Side-chain replacements in a nanobody directed at a CdiI immunity protein

The target was a CdiI immunity protein domain-containing protein from Actinomycetes, represented by this sequence, which may be a single domain: MDMEKIQYLAQAYFHQDYDLEAEEPIQILTEFRDGEPPEVVEELRGAMERVLSSGVCEEELAALWLDRAGACYDPRQDGIEMSVWFRQMIDALV

The starting binder was a nanobody (VHH): EVQLVESGGRLVRTGGSLRLSCAASGRTFSELSVGWFRQAPGKEREVVAAINPENDFIWHADFVKGRFTISRDNAKNTVYLQMNSLKPEDTAVYYCAAKDSGRTSRGIRYWGQGTQVTVSS

The two are predicted to dock like this:
């Protein structure tokens, strides 16, 4: 599974100061969509679709997003399940 | 408005090194997220490396890890891409692109004109 673009999103956009740059975390995906080349956006969207379609459990999605990708935003603090967060991110990139 | 000018691209031999520069005017790089991108003939653009403003976060694509390093010199308002161990597949036009990362930003990038890097065997 190619994690590179998920890591790019997590590390460059959901860094330790992400909340100073957006009022709601999902707005960061809109910034990514609008500011990155379309081919980079599509590569990210496809990678996230493959992660969801792989059937990994909530704990594995959290480890993937927080530990392997390195994001500083944990959607569960907002009551959002990880699979729902991944779906929200995918939908924001359309 | 931000205006970006890349420089430093040239012909080098395989195994060689090259440093690209991106100078900004209109804004200071300490306030911008900056990325290096490249596009080889017949291929899509790809992100090479990125650096964020306040925490000096640095990301490098897997295909350049260990070989390329992005850095920022705020005193010179310049971002660099140090490229070592160059390979023919690194031949591309390299672009510097910057965006505002503030809360009201739309994330729109300002692009430089590009600088050609050619790596011969």
């Amino acid at each position: 599974m190619d994690m590179e673009k998920i890591q790019y999103l997590a590390q460059a956009y959901f860094h330790q100061d992400y909340d100073l740059e957006a009022e709601e975390p999902i707005q960061i995906l809109t910034e990514f969509r609008d500011g990155e080349p379309p081919e980079v956006v599509e590569e990210l969207r496809g990678a996230m679709e493959r992660v969801l379609s792989s059937g990994v459990c909530e704990e594995e999605l959290a480890a993937l997003w927080l530990d392997r990708a390195g994001a500083c935003y944990d959607p569960r603090q907002d009551g959002i399940e990880m699979s729902v967060w991944f779906r929200q991110m995918i939908d924001a990139l359309v | 408005e931000v205006q970006l000018v890349e420089s430093g691209g040239r012909l080098v031999r395989t195994g060689g090194s090259l440093r690209l520069s991106c100078a900004a005017s209109g804004r200071t790089f300490s306030e911008l997220s900056v990325g290096w991108f490249r596009q080889a003939p017949g291929k899509e653009r790809e992100v090479v490396a990125a650096i964020n403003p306040e925490n000096d976060f640095i990301w490098h694509a897997d295909f350049v890890k260990g070989r390329f390093t992005i850095s920022r010199d705020n005193a010179k308002n310049t971002v660099y891409l140090q490229m070592n161990s160059l390979k023919p597949e690194d031949t591309a036009v390299y672009y510097c692109a910057a965006k505002d990362s503030g809360r009201t930003s739309r994330g729109i990038r300002y692009w430089g004109q590009g600088t050609q890097v050619t790596v011969s065997s």

The site combined acidic target residues, including Glu21, Glu31 and Glu36, with the aromatic rings of Tyr8 and Tyr13. The nanobody approached it with its CDR2 and CDR3 loops and part of its framework. Residues are numbered sequentially along each chain, with no antibody scheme applied. All structures and binding effects here came from computation, not measurement. Each candidate was compared with its parent, the best design up to that point.

The first candidate combined E54S in CDR2 with K99R in CDR3. Glu54 sat near the like charge of target Asp17, while Lys99 rested against target Tyr13. The pair improved predicted affinity, and this candidate became the parent. Ser54 only grazed target Gln16. Arg99 kept the Tyr13 contact, hydrogen-bonded to the backbone of target Ala12 and formed salt bridges with target Glu21 and Glu31, although binder Arg45 lost its hold on target Glu39. Relief of charge repulsion and the reach of arginine's broad guanidinium group could both have helped.

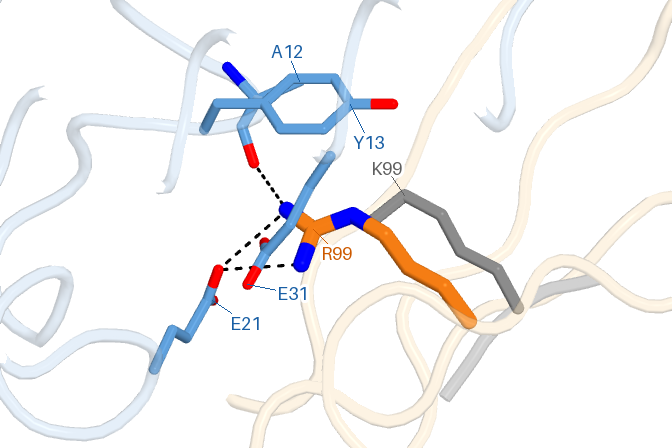
K99R beside target Ala12, Tyr13, Glu21 and Glu31, with the old side chain in gray, the new one in orange and target residues in blue. These views use one predicted model apiece and draw its polar contacts as dashes; the text follows the consensus of the predictions, so the two can differ.

Next, W59Q replaced a CDR2 tryptophan that lay against target Glu4 and Tyr8. It was flagged as probably far looser than the parent in the model. The candidate could not be placed reliably on the target. Glutamine is smaller and more polar, and presumably could not cover the helical surface as the flat indole ring had.

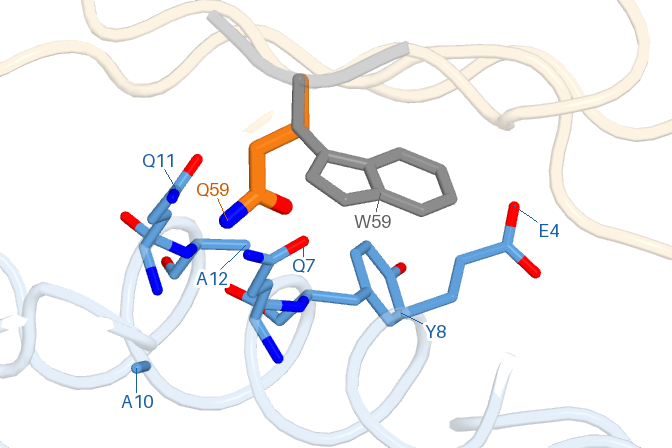
W59Q overlaid on the parent's pose, near target Glu4, Gln7, Tyr8 and Gln11.

R99H exchanged the arginine that engaged target Ala12, Tyr13, Glu21 and Glu31. The verdict was greatly reduced predicted binding, and no dependable structure of the complex emerged. Histidine is shorter and mostly neutral, so it probably could not sustain the salt bridges.

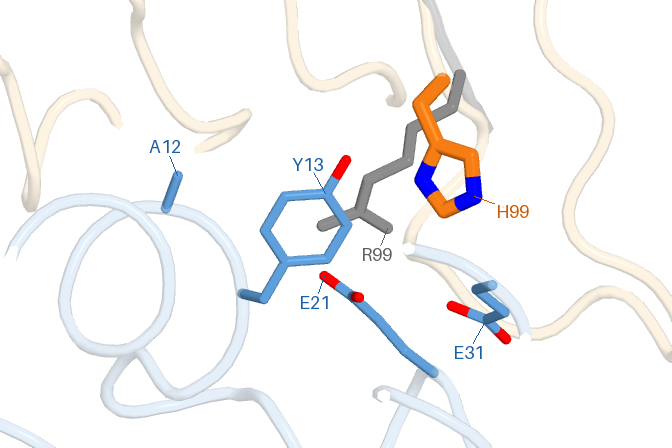
R99H overlaid on the parent's pose, with target Ala12, Tyr13, Glu21 and Glu31.

R103Y and R106V were made together in CDR3. Arg103 hydrogen-bonded to the backbone of target Leu20 and touched Glu21, whereas Arg106 only brushed target Gln27 and Glu31. The pair left predicted affinity about as it was, and the parent was retained. Tyr103 lay along target Glu21, Ala22 and Glu23, and Val106 met target Glu31. New packing may have offset the lost hydrogen bond and charges. Neither arginine had formed a salt bridge, which may explain why the exchange was tolerated beside an acidic surface.

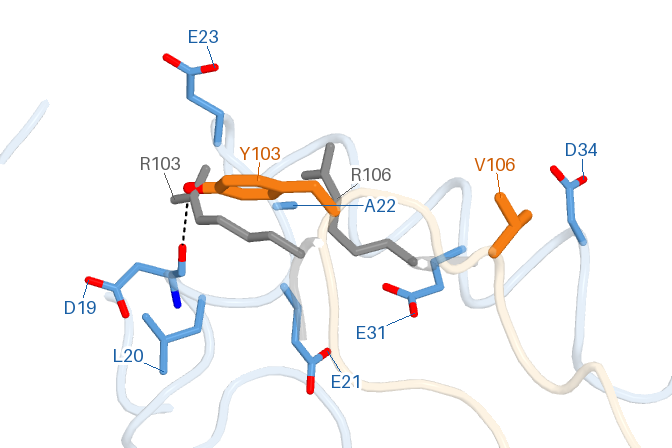
R103Y and R106V near target Leu20, Glu21, Ala22, Glu23 and Glu31.

Another candidate paired N52H in CDR2 with R109K in CDR3. Asn52 hydrogen-bonded to the backbone of target Gln11, and Arg109 had no persistent partner in this parent. The prediction flagged it as probably looser than the parent. His52 lay against target His15 and hydrogen-bonded to it and to Glu21, while Lys109 found no lasting contact. These contacts did not explain the decline, and neither replacement could be singled out.

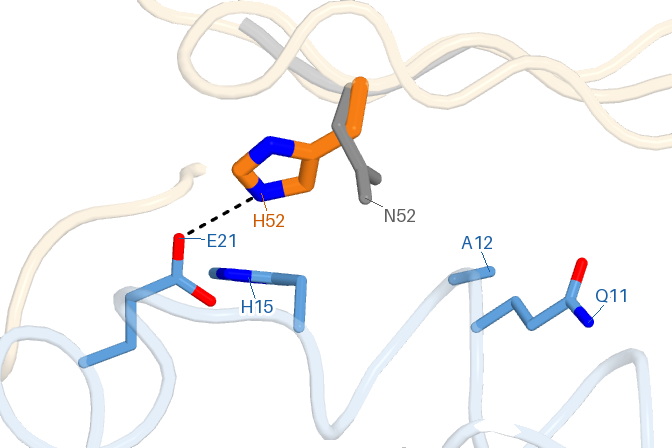
N52H among target Gln11, Ala12, His15 and Glu21.

D56T and S101I followed. Asp56 in CDR2 hydrogen-bonded to target Gln16, and Ser101 in CDR3 touched target Glu21. The computed verdict was improved binding, and both replacements were carried forward. Thr56 only skimmed Gln16, and Ile101 stayed against Glu21. Elsewhere, binder Trp59 gained contact with target Gln7, and binder Arg109 bonded to the backbone of target Glu31. Removing a negative charge near an acidic target may have helped, as may isoleucine's larger nonpolar surface, but their effects were not separated.

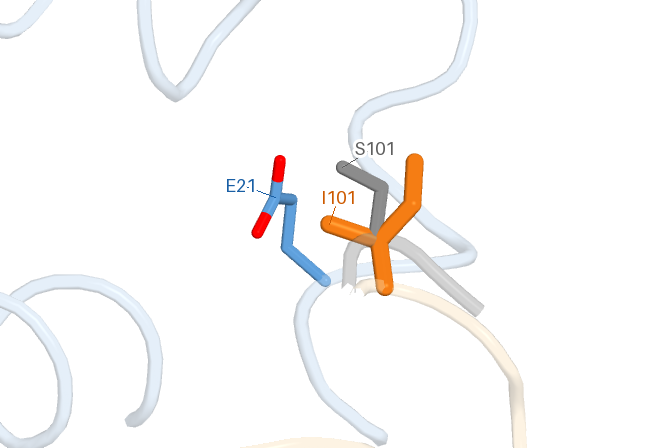
S101I next to target Glu21.

R99L was then combined with I101F. In the new parent, Arg99 hydrogen-bonded to target Tyr13 and the Ala12 backbone and paired with Glu21, which binder Ile101 also touched. The replacements sharply weakened predicted affinity, leaving the binding orientation uncertain. Leucine could supply neither arginine's charge nor its side-chain hydrogen bonds, and the phenyl ring may also have crowded the site.

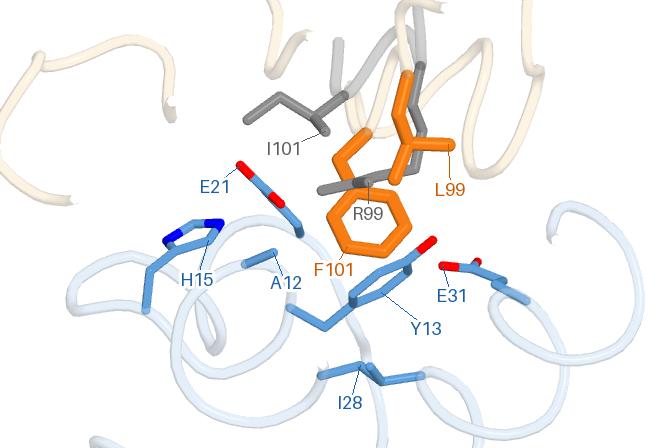
R99L and I101F with target Ala12, Tyr13, His15, Glu21, Ile28 and Glu31.

N52H was tried again, now with F57L in CDR2. Asn52 lightly touched target His15, and Phe57 leaned on target Gln11, His15 and Cys72. This pair was flagged as probably much looser than the parent in the model. His52 contacted His15 and bonded to target Glu21, but Leu57 kept only His15. Despite some new contacts elsewhere, binder Trp59 lost target Glu4 and Gln7, and binder Asp62 also lost Glu4. The replacements together may have shifted the nanobody away from the start of that helix.

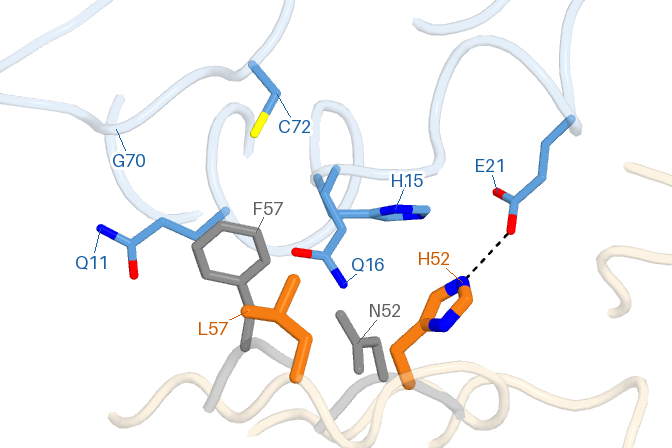
N52H and F57L near target Gln11, His15, Gln16, Glu21 and Cys72.

R99K restored the original lysine in place of the arginine that held target Ala12, Tyr13 and Glu21. The verdict was a large drop in predicted binding. No trustworthy arrangement was found, although lysine had been accommodated in the starting design. Because this lone replacement preserved the charge, it suggested that arginine's shape and hydrogen bonding mattered, and that K99R had contributed to the first candidate's gain.

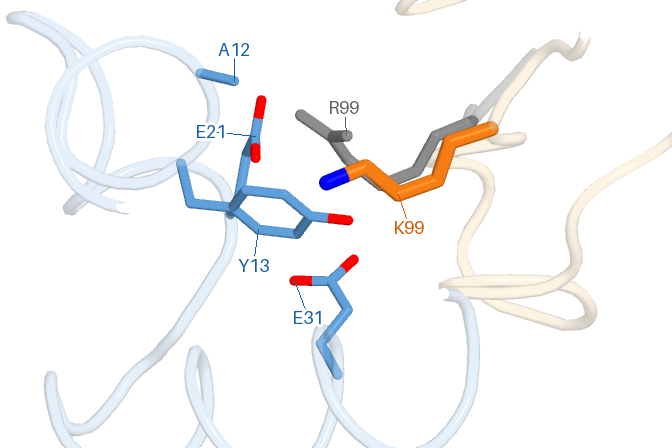
R99K facing target Ala12, Tyr13, Glu21 and Glu31.

F57T put a small polar side chain where the phenyl ring met target Gln11, His15 and Cys72. It improved predicted affinity and passed into the parent. Thr57 kept only Gln11, but nearby Trp59 of the binder gained a hydrogen bond to the backbone of target Glu4 and contact with Gln11. Threonine probably let the tryptophan settle more closely, showing how a residue can give up contacts to a neighbor's benefit. Shrinking this position was no guarantee, since leucine had fared poorly alongside N52H.

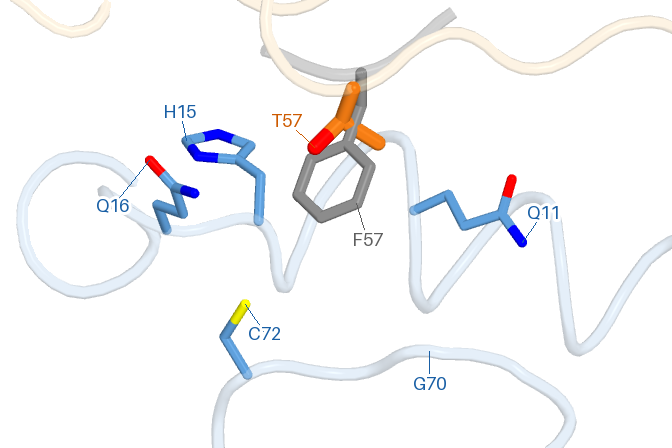
F57T with target Gln11, His15, Gln16, Gly70 and Cys72.

T57Y and I101R came next. Thr57 touched target Gln11, and Ile101 now rested on target Leu20 and Glu21. The candidate was predicted to be far looser than the parent, and its position on the target was unresolved. Tyrosine may have reintroduced unhelpful bulk, or a long arginine may not have fitted at position 101 despite the nearby negative charge.

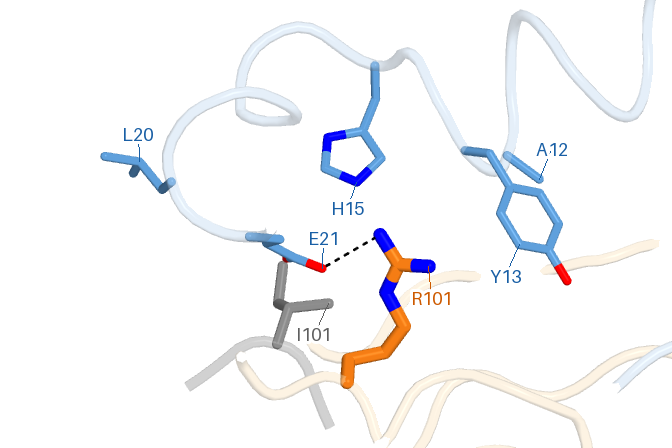
I101R near target Ala12, Tyr13, His15, Leu20 and Glu21.

W59M was paired with I101Y. Trp59 by now spanned target Glu4, Gln7, Tyr8 and Gln11, while Ile101 covered target Leu20 and Glu21. The computed verdict was severely reduced binding, with no reliable model of the contacts. Methionine is hydrophobic but lacks the indole's flat face and hydrogen-bond donor. That was a plausible cause, although the bulky Tyr101 could have contributed.

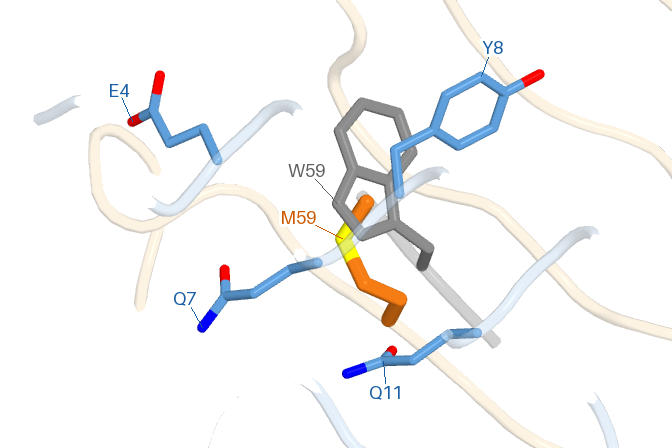
W59M against target Glu4, Gln7, Tyr8 and Gln11.

W59H alone replaced the same tryptophan, which lay along the target helix and bonded to the Glu4 backbone. It greatly weakened predicted affinity, and the complex had no well-defined geometry. Histidine is aromatic and can donate a hydrogen bond, so this result, like those with glutamine and methionine, pointed to a need for tryptophan's large ring surface.

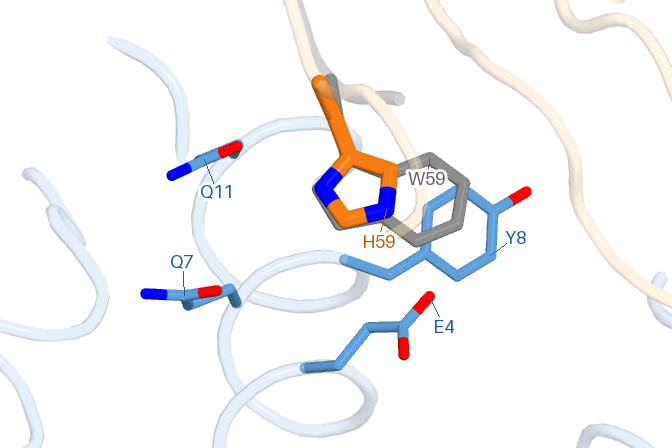
W59H beside target Glu4, Gln7, Tyr8 and Gln11.

R99L and R109Q changed the arginines that hydrogen-bonded to target Tyr13. Arg99 also engaged target Ala12 and Glu21, while Arg109 bonded to the backbone of target Glu31 and touched Gly35. The prediction flagged the pair as probably far looser than the parent and gave no credible placement. Losing the polar network around Tyr13 was a likely reason, though the share due to R109Q remained unknown.

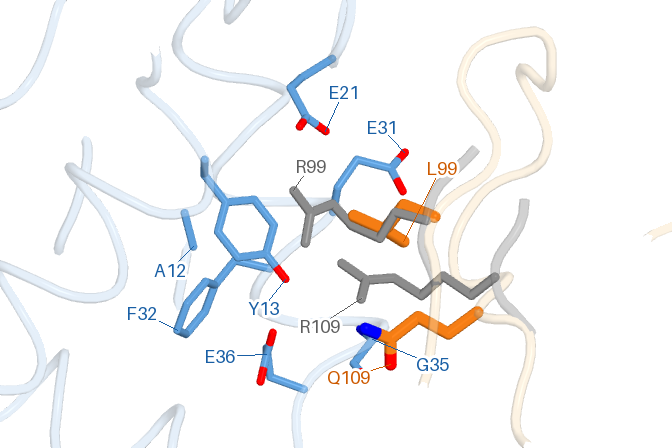
R99L and R109Q overlaid on the parent's pose, with target Ala12, Tyr13, Glu21, Glu31, Gly35 and Glu36.

R109Y changed only the arginine that contacted target Tyr13, Glu31 and Gly35. The verdict was much weaker predicted binding. Tyr109 hydrogen-bonded to target Tyr13 and Glu36 and lay against Gly35 and Glu36, and binder Arg103 gained bonds to the backbone of target Asp19 and Leu20. However, the Glu31 bond disappeared, as did the bond from binder Trp59 to target Glu4 and the contact of binder Arg106 with target Ala22. The new contacts apparently could not repay these losses and the removal of a positive charge among glutamates.

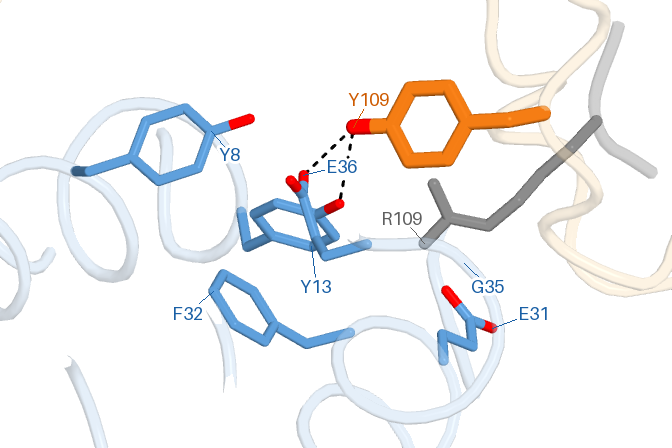
R109Y among target Tyr8, Tyr13, Glu31, Phe32, Gly35 and Glu36.

T56I was combined with R99Y. Thr56 made only glancing contact with target Gln16, whereas Arg99 bonded to target Ala12, Tyr13 and Glu21. The pair weakened predicted affinity by a wide margin. Ile56 had no stable partner, and Tyr99 rested on Tyr13 without the hydrogen bonds or salt bridge. Binder Ser33 picked up a bond to the Ala12 backbone, but binder Arg109 lost its bond to target Glu31. The loss of arginine's polar interactions was again the likely cause, although T56I was not tested alone.

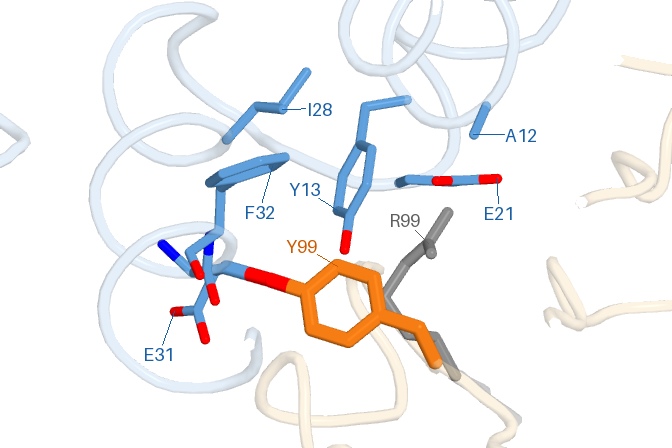
R99Y with target Ala12, Tyr13, Glu21, Ile28, Glu31 and Phe32.

The best design overall was the parent produced by F57T, carrying E54S, D56T, F57T, K99R and S101I. It was predicted to bind far better than the starting nanobody, and its interface was modelled with moderate confidence.

Its sequence was: EVQLVESGGRLVRTGGSLRLSCAASGRTFSELSVGWFRQAPGKEREVVAAINPSNTTIWHADFVKGRFTISRDNAKNTVYLQMNSLKPEDTAVYYCAARDIGRTSRGIRYWGQGTQVTVSS

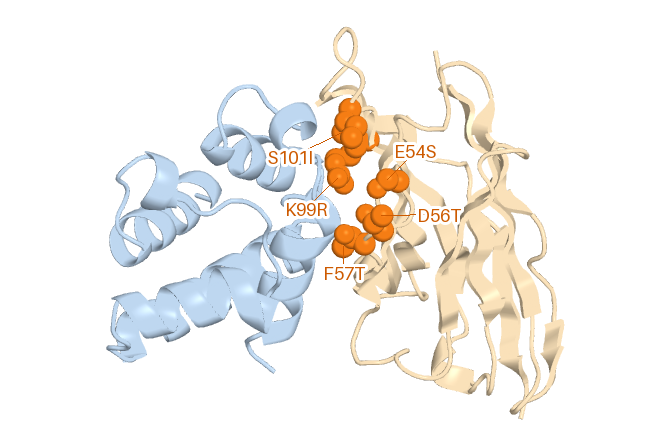
The final complex, with the target in pale blue, the binder in pale orange and the side chains that differ from the start as orange spheres.

Against this target, the predictions favored an interface carried by binder Trp59, Arg99 and Arg109. Position 59 called for tryptophan's broad ring along target Glu4, Gln7, Tyr8 and Gln11. Position 99 called for arginine to link target Ala12, Tyr13 and Glu21, and arginine at 109 tied Tyr13 to the Glu31 backbone. Around them, the favored binder had a small threonine at 57 and, on evidence from paired replacements only, isoleucine at 101 and neutral side chains in place of the acids at 54 and 56. Positions 103 and 106 tolerated a joint change, while framework contacts such as Phe37 and Val47 went untested.

The predictions argued against smaller side chains at 59, against giving up Arg109, and against every replacement tried for Arg99, even lysine. Histidine at 52, leucine or tyrosine at 57, and aromatic residues or arginine at 101 appeared only in unfavorable pairs, so they warranted caution without being individually to blame. New hydrogen bonds did not reliably improve predicted binding, and the favored changes were those that preserved or extended the contacts of the central tryptophan and arginines.